Client: Which surface of the target, a cupin from Alphaproteobacteria, does this minibinder cover?

The target is: MSKQLETLNEDAESEGSLSIPEVLLDNETTRITFHRIKPGQQSGWHRHEYNYVGYHFQSCEVNVELGDGKTGSIESSEGKATFYDVEGGLEHNVTVVGEADLVALEIEYKK

The starting binder is: GEPLDEEDKELLEEFKEIREKYKDIFEEYYGDYDVEDEFDLNDKKDLERALMIYIGMLINAYFFNDPSEETKKILEEIKDKLAPIVEKLAAN

Predicted starting complex, target first:
Amino acid sequence: MSKQLETLNEDAESEGSLSIPEVLLDNETTRITFHRIKPGQQSGWHRHEYNYVGYHFQSCEVNVELGDGKTGSIESSEGKATFYDVEGGLEHNVTVVGEADLVALEIEYKK
Amino acid sequence: GEPLDEEDKELLEEFKEIREKYKDIFEEYYGDYDVEDEFDLNDKKDLERALMIYIGMLINAYFFNDPSEETKKILEEIKDKLAPIVEKLAAN
């Protein structure tokens, strides 16, 4: 378990740039994270355990891989706030495939 | 911490204007929560983070209060005022 997780993270870093999110707030009810993913970069595989709102500062084109191997999607249009119900957890990896950066906030409900 | 330069002082004044303009919706969802309870707005990093936190909370409040075309317009106004800050955070 730990060995496989560490290997996965190392492989992702060695194959390309991973974005590094910035956690702005993380208290007992709310986590707010700022994301920037440049063209060709990936978020890296991660799991959302809390329902959240995503908000994009500019439109971008992404490819979303889901943990079950299927293709997913997110709302990545400028100025749209979208709620994501992740009950039971959502694992995905987001890659920016267009020319515009992904620049977004994620606001997670811990309750 | 790092003290505010002239650009940061202008940002602080814009932050005060944003808080006043949108205070009703913010108070509806968060009561009298004040980012200055956790952040020193005379510190450059704290100011930038507090502003982005306030924006995130405001986006959340508008989303759950009124997810309409009016909400989209308000969110675009907020985005436009904060573009320089987003660029600073994205550059780091």

Consultant: It covers a largely hydrophobic face built from strands. Binder helix 2 runs from target Leu24 and Phe34 toward Val53, Phe83 and Tyr109, while helix 3 lies over target Tyr55 and Phe57. The target's acidic Glu22 and Glu78 offer salt bridges. All structures and binding effects here are inferred by computation, not observed.

Client: What happens with Ile59Met and Phe64Ile in helix 2, plus Val86Leu in helix 3?

Consultant: The combination is predicted to be very harmful. No reliable complex emerges. Originally, binder Phe64 rests against target Val53, Phe83 and Tyr109, so losing its ring may matter, but the substitutions cannot be separated.

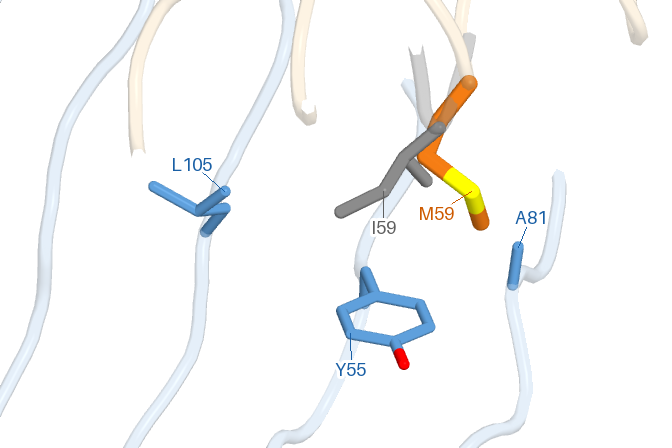
Ile59Met is shown with the old side chain gray, the new one orange, and target Tyr55, Ala81 and Leu105 blue. Here and below, any dashes link polar atoms that lie close in one sampled model; the description keeps to bonds found in a majority of the models.

Client: And Gly56Tyr, Phe63Trp and Phe64Val, all in helix 2?

Consultant: They are predicted to be strongly harmful, leaving the binder's placement uncertain. Binder Gly56 lies just off target Ile32, Leu105 and Ile107, where tyrosine may not fit. Both phenylalanines facing target Val53 and Phe83 also change.

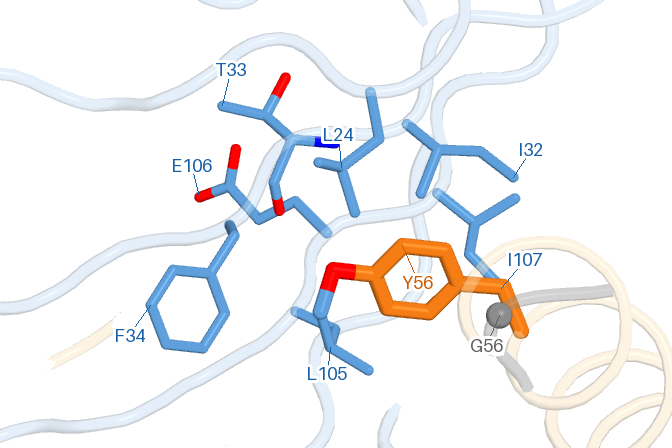
Gly56Tyr appears near target Ile32, Leu105 and Ile107.

Client: What about Phe39Tyr in a loop, with Ile59Leu and Val86Met?

Consultant: This variant is predicted to be very helpful and becomes the working design. Binder Tyr39 hydrogen-bonds to the backbone of target Leu24. Leucine at 59 keeps target Tyr55 and also reaches Ile107, perhaps because it branches farther from the backbone. Methionine at 86 keeps target Phe57 but loses Phe34. The credit belongs to the set.

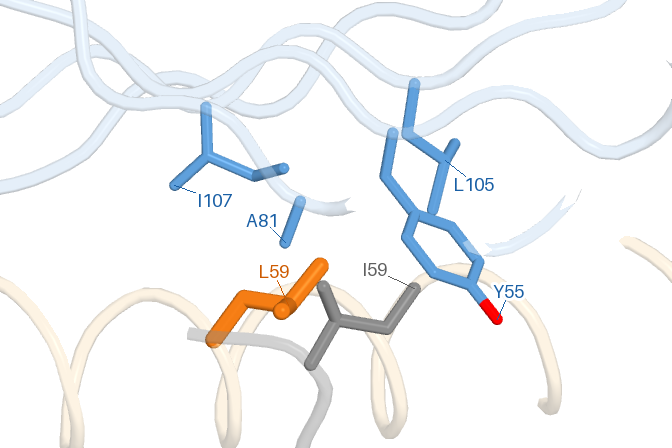
Ile59Leu is drawn with target Tyr55 and Ile107.

Client: How does Met52Leu, in helix 2, fare alone?

Consultant: It is predicted to be very harmful. The methionine spans target Leu24, Phe34, Phe57 and Leu105, whereas leucine misses Phe34, and binder Ile55 loses packing too. The site seems to need a long, flexible hydrophobic chain.

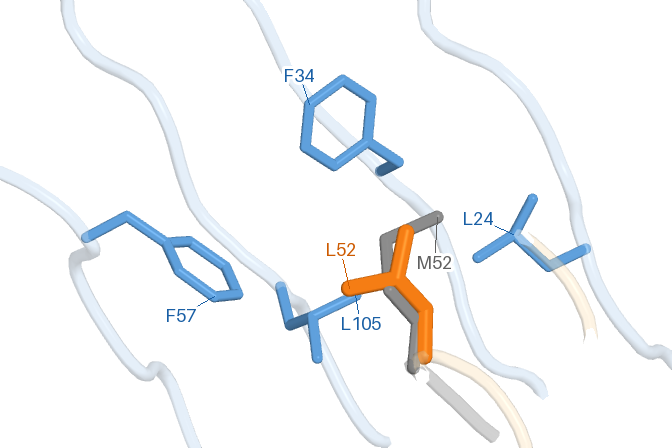
Met52Leu sits among target Leu24, Phe34, Phe57 and Leu105.

Client: Suppose Met52Val comes with Met57Val and Met86Phe?

Consultant: That is predicted to be severely harmful, with no dependable complex to inspect. Valine is probably too short for position 52, and it favors helices less than methionine does, though the added bulk at 86 could contribute.

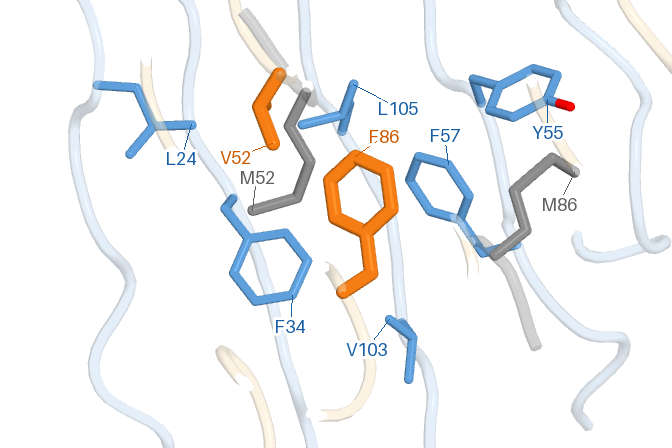
Met52Val and Met86Phe appear with target Phe34, Phe57 and Leu105.

Client: And Met52Glu?

Consultant: This substitution is predicted to be highly harmful. The binder finds no convincing placement, plausibly because a carboxylate is costly to bury among leucines and phenylalanines.

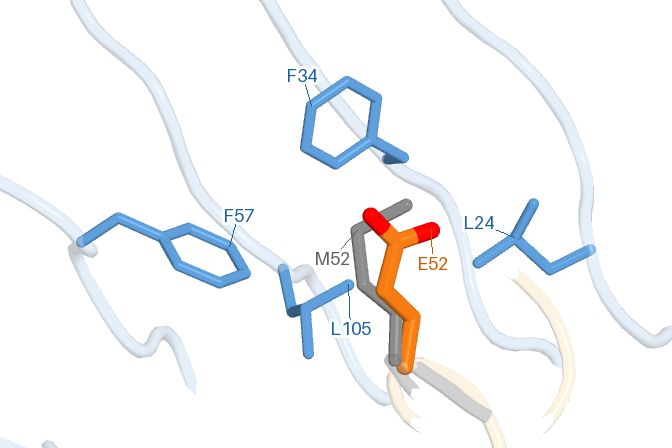
Target Leu24, Phe34, Phe57 and Leu105 are shown around Met52Glu.

Client: What about its neighbor, with Ile53Glu?

Consultant: It too is predicted to be very harmful. The isoleucine touches target Leu24, and with glutamate no trustworthy arrangement remains. Charge probably suits this nonpolar patch poorly.

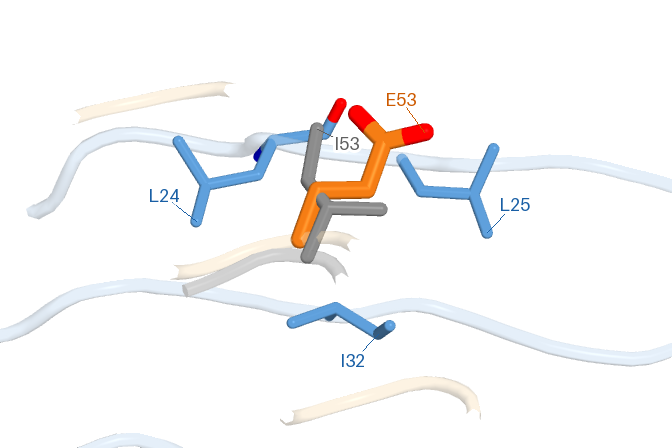
Ile53Glu is shown beside target Leu24, Leu25 and Ile32.

Client: How do Gly56Tyr, Asn60Leu and Phe64Ser do?

Consultant: Together they are predicted to be strongly harmful. The complex is too uncertain to read, but crowding at binder position 56 and loss of aromatic packing at 64 are both plausible. Leucine also replaces an asparagine that lies against target Ile107.

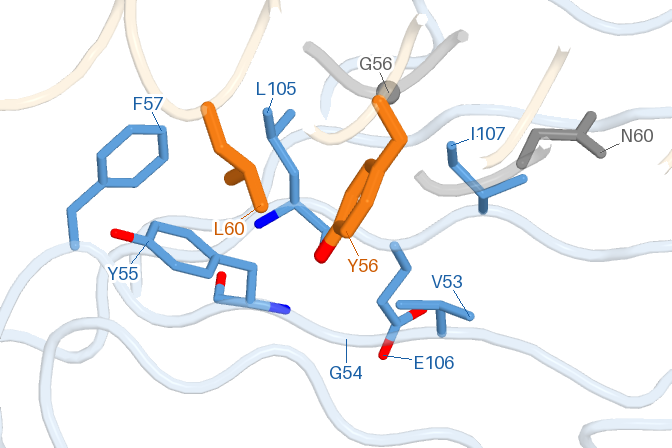
Gly56Tyr and Asn60Leu appear near target Tyr55, Leu105 and Ile107.

Client: In helix 3, what of Met86Val, Glu87Lys and Ala90Met?

Consultant: These are predicted to be helpful, and all enter the working design. Binder Glu87 has no steady partner, but lysine lies against target Phe57 and forms a salt bridge with Glu78. At 90, methionine trades alanine's contact with target Gln58 for hydrophobic Phe34 and Val103. Valine at 86 retains target Phe57. Either charge pairing or added packing could explain the gain.

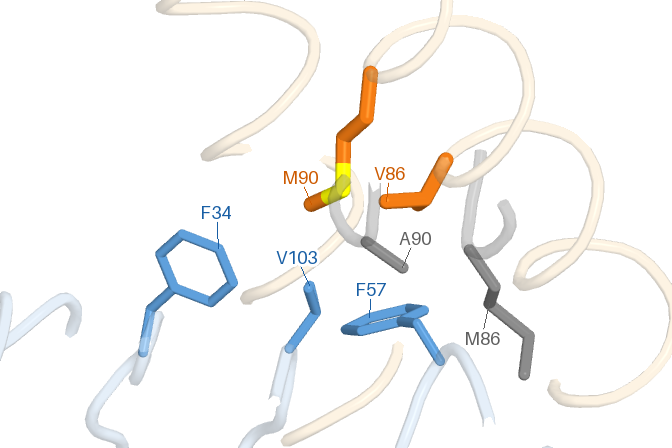
Ala90Met and Met86Val are shown with target Phe34, Phe57 and Val103, the old binder overlaid on the new pose.

Client: What follows from Ile55Phe, Leu59Trp and Phe63Leu in helix 2?

Consultant: The variant is predicted to be very harmful. Tryptophan adds target Ala81, but phenylalanine at 55 exchanges target Leu105 for Tyr55, and leucine at 63 keeps target Val53 while losing Ala81 and Phe83. Larger rings elsewhere apparently cannot replace that fit.

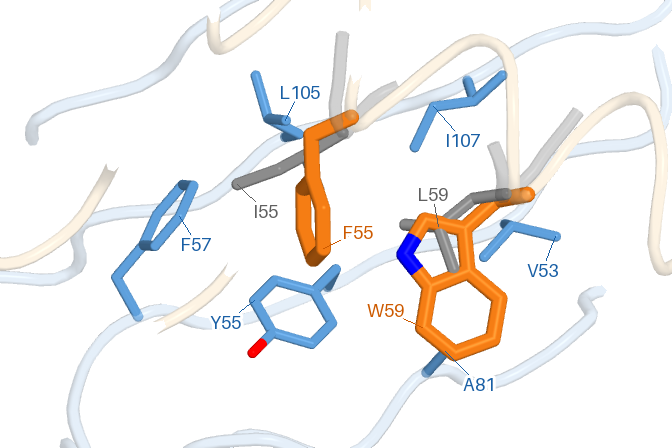
Leu59Trp and Ile55Phe are drawn with target Tyr55, Phe57, Ala81 and Ile107.

Client: And Arg49Lys and Phe64Asn in helix 2, with Ala83Leu in helix 3?

Consultant: They are predicted to be harmful. Lysine preserves the salt bridge to target Glu22, and position 83 moves from target Tyr55 to Phe57 and Glu78. Asparagine keeps target Tyr109 but gives up Tyr52, Val53 and Phe83, a likely cost of removing the ring.

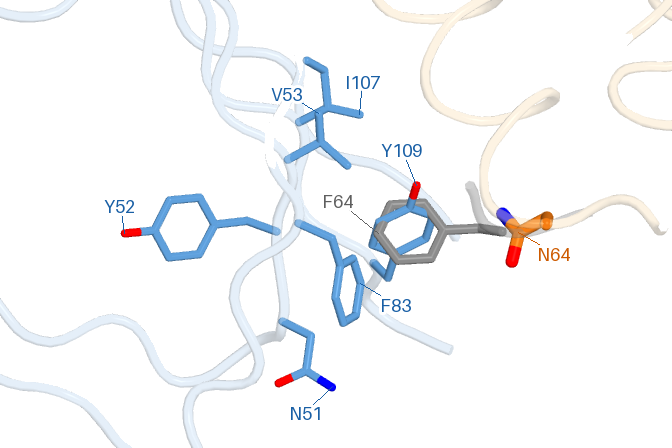
Phe64Asn appears beside target Tyr52, Val53, Phe83 and Tyr109.

Client: What about Tyr39Phe, Gly56Phe and Asn60Ser?

Consultant: This set is predicted to be highly harmful. The ring at 56 gains contacts, including target Ile32, Tyr55 and Leu105, yet binder Met52 loses target Phe34, suggesting that the bulk disturbs nearby packing. Serine lacks asparagine's hydrogen bond to target Thr30. Position 39 now only grazes target Leu24 with either ring.

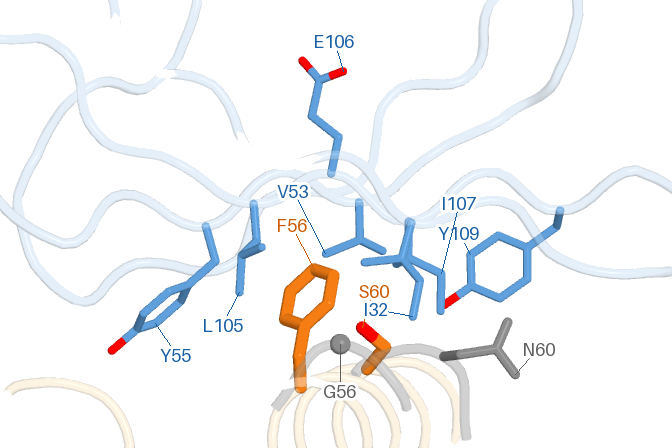
Gly56Phe and Asn60Ser are shown with target Ile32, Tyr55, Leu105 and Ile107.

Client: How about Arg49Gln, Leu59Ser and Phe64His?

Consultant: They are predicted to be very harmful, and the binder shifts. Serine loses target Tyr55 and Ile107, histidine retains only target Tyr109, and glutamine replaces the salt bridge to target Glu22 with a hydrogen bond. Reduced hydrophobic coverage is a likely cause.

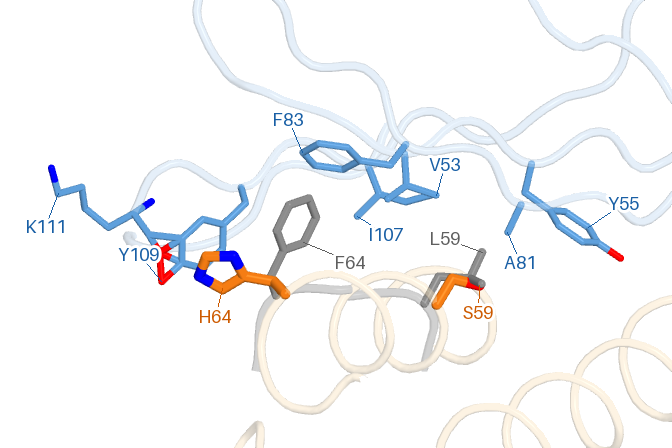
Phe64His and Leu59Ser appear with target Tyr55, Phe83, Ile107 and Tyr109.

Client: And Arg49Lys with Ile53Val and Phe64Ser?

Consultant: That variant is predicted to be strongly harmful. Lysine still pairs with target Glu22 and valine still meets target Leu24. Suspicion falls on serine, which merely brushes target Tyr109 where phenylalanine covers a broad patch, although its effect is not isolated.

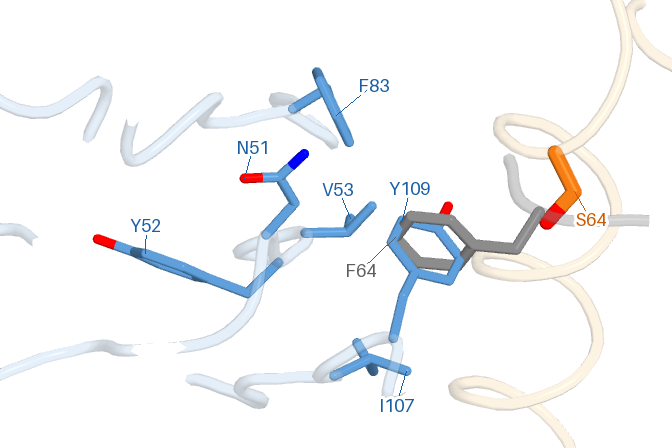
Phe64Ser is drawn near target Tyr52, Val53, Phe83 and Tyr109.

Client: What does Met52Arg do?

Consultant: It is predicted to be very harmful. Arginine reaches target Leu24, Phe34 and Phe57 but loses Leu105, and binder Lys87 and Met90 each lose packing. Length seems insufficient when the chain brings a charge into this hydrophobic site.

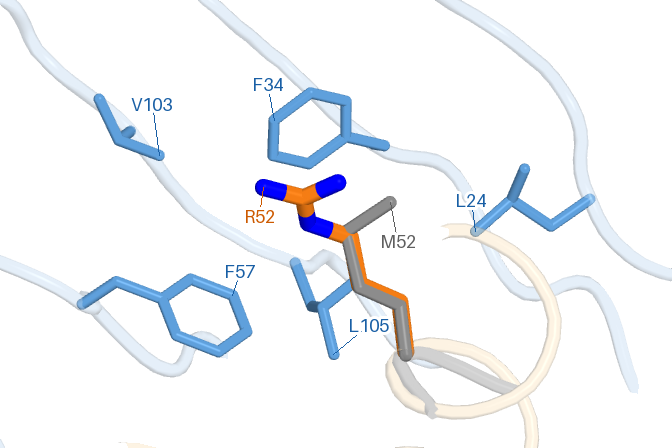
Met52Arg sits among target Leu24, Phe34, Phe57 and Leu105.

Client: What of Lys16Glu in helix 1, with Leu59Ile and Ala83Val?

Consultant: The combination is predicted to be harmful. Position 16 has no lasting target contact either way, and valine adds target Phe57. Isoleucine loses target Ile107, while binder Met52 loses target Leu105. This fits a preference for leucine at 59 without proving it.

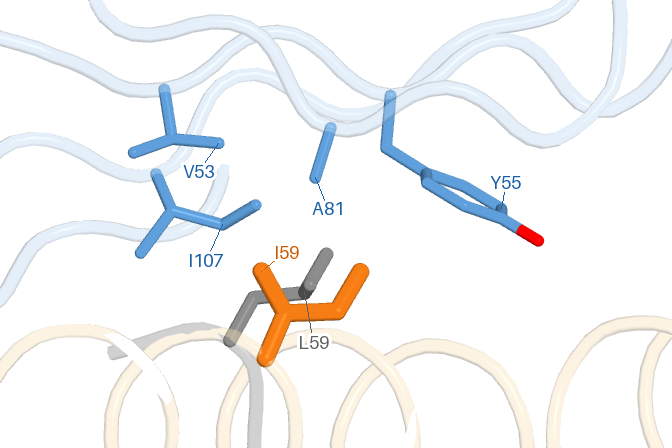
Leu59Ile appears beside target Tyr55 and Ile107.

Client: And Arg49Val alone?

Consultant: It is predicted to be helpful and joins the working design. Valine keeps target Leu24 but gives up Glu22, which now forms a salt bridge with binder Lys45. A compact nonpolar residue may suffice when a neighbor supplies the charge.

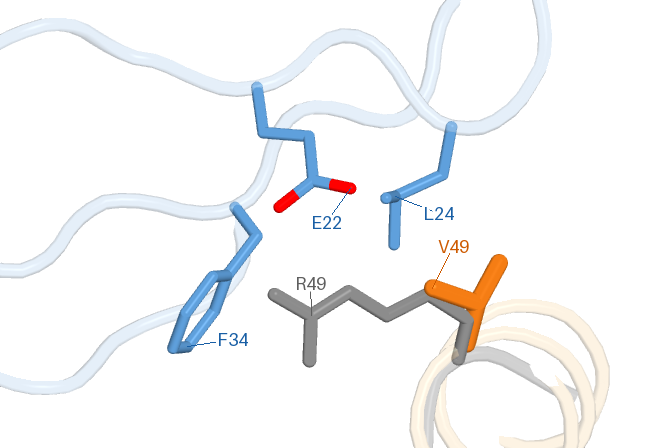
Arg49Val is shown with target Glu22, Leu24 and Phe34.

Client: Which design comes out best overall?

Consultant: The one carrying Phe39Tyr, Arg49Val, Ile59Leu, Glu87Lys and Ala90Met, with position 86 back at valine. It is predicted to be far better than the start.

Its sequence is: GEPLDEEDKELLEEFKEIREKYKDIFEEYYGDYDVEDEYDLNDKKDLEVALMIYIGMLLNAYFFNDPSEETKKILEEIKDKLAPIVKKLMAN

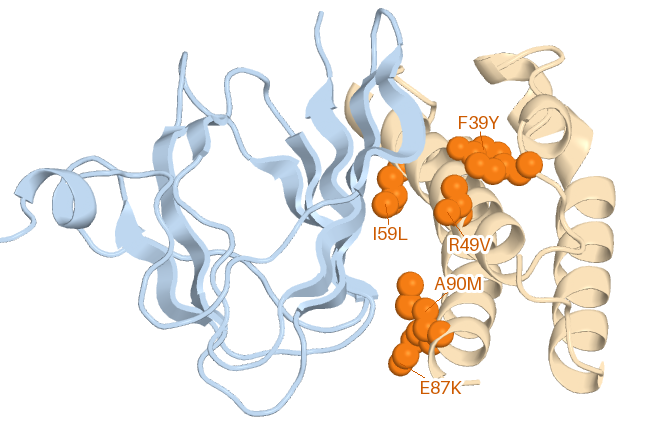
The final complex shows the target in pale blue and the binder in pale orange, with side chains that differ from the start as orange spheres.

Client: So what does this target want from a binder?

Consultant: The predictions favor a closely fitted hydrophobic face on helix 2. Single substitutions give the clearest support to binder Met52, against target Leu24, Phe34, Phe57 and Leu105, and to nonpolar Val49 and Ile53 beside target Leu24.

Combined substitutions suggest keeping binder Ile55 on target Phe57 and Leu105, leucine at 59 between target Tyr55 and Ile107, and phenylalanines at 63 and 64 over target Val53 and Phe83. From helix 3, a long side chain at 90 can reach target Phe34 and Val103. Polar residues fit where they have partners: binder Lys45 with target Glu22, binder Lys87 with target Glu78, and binder Asn60 with target Thr30.

The predictions disfavor charge or shorter branched chains at binder position 52 and glutamate at 53. With less certainty, they also argue against bulky rings in place of Gly56 and smaller or polar replacements for Phe64.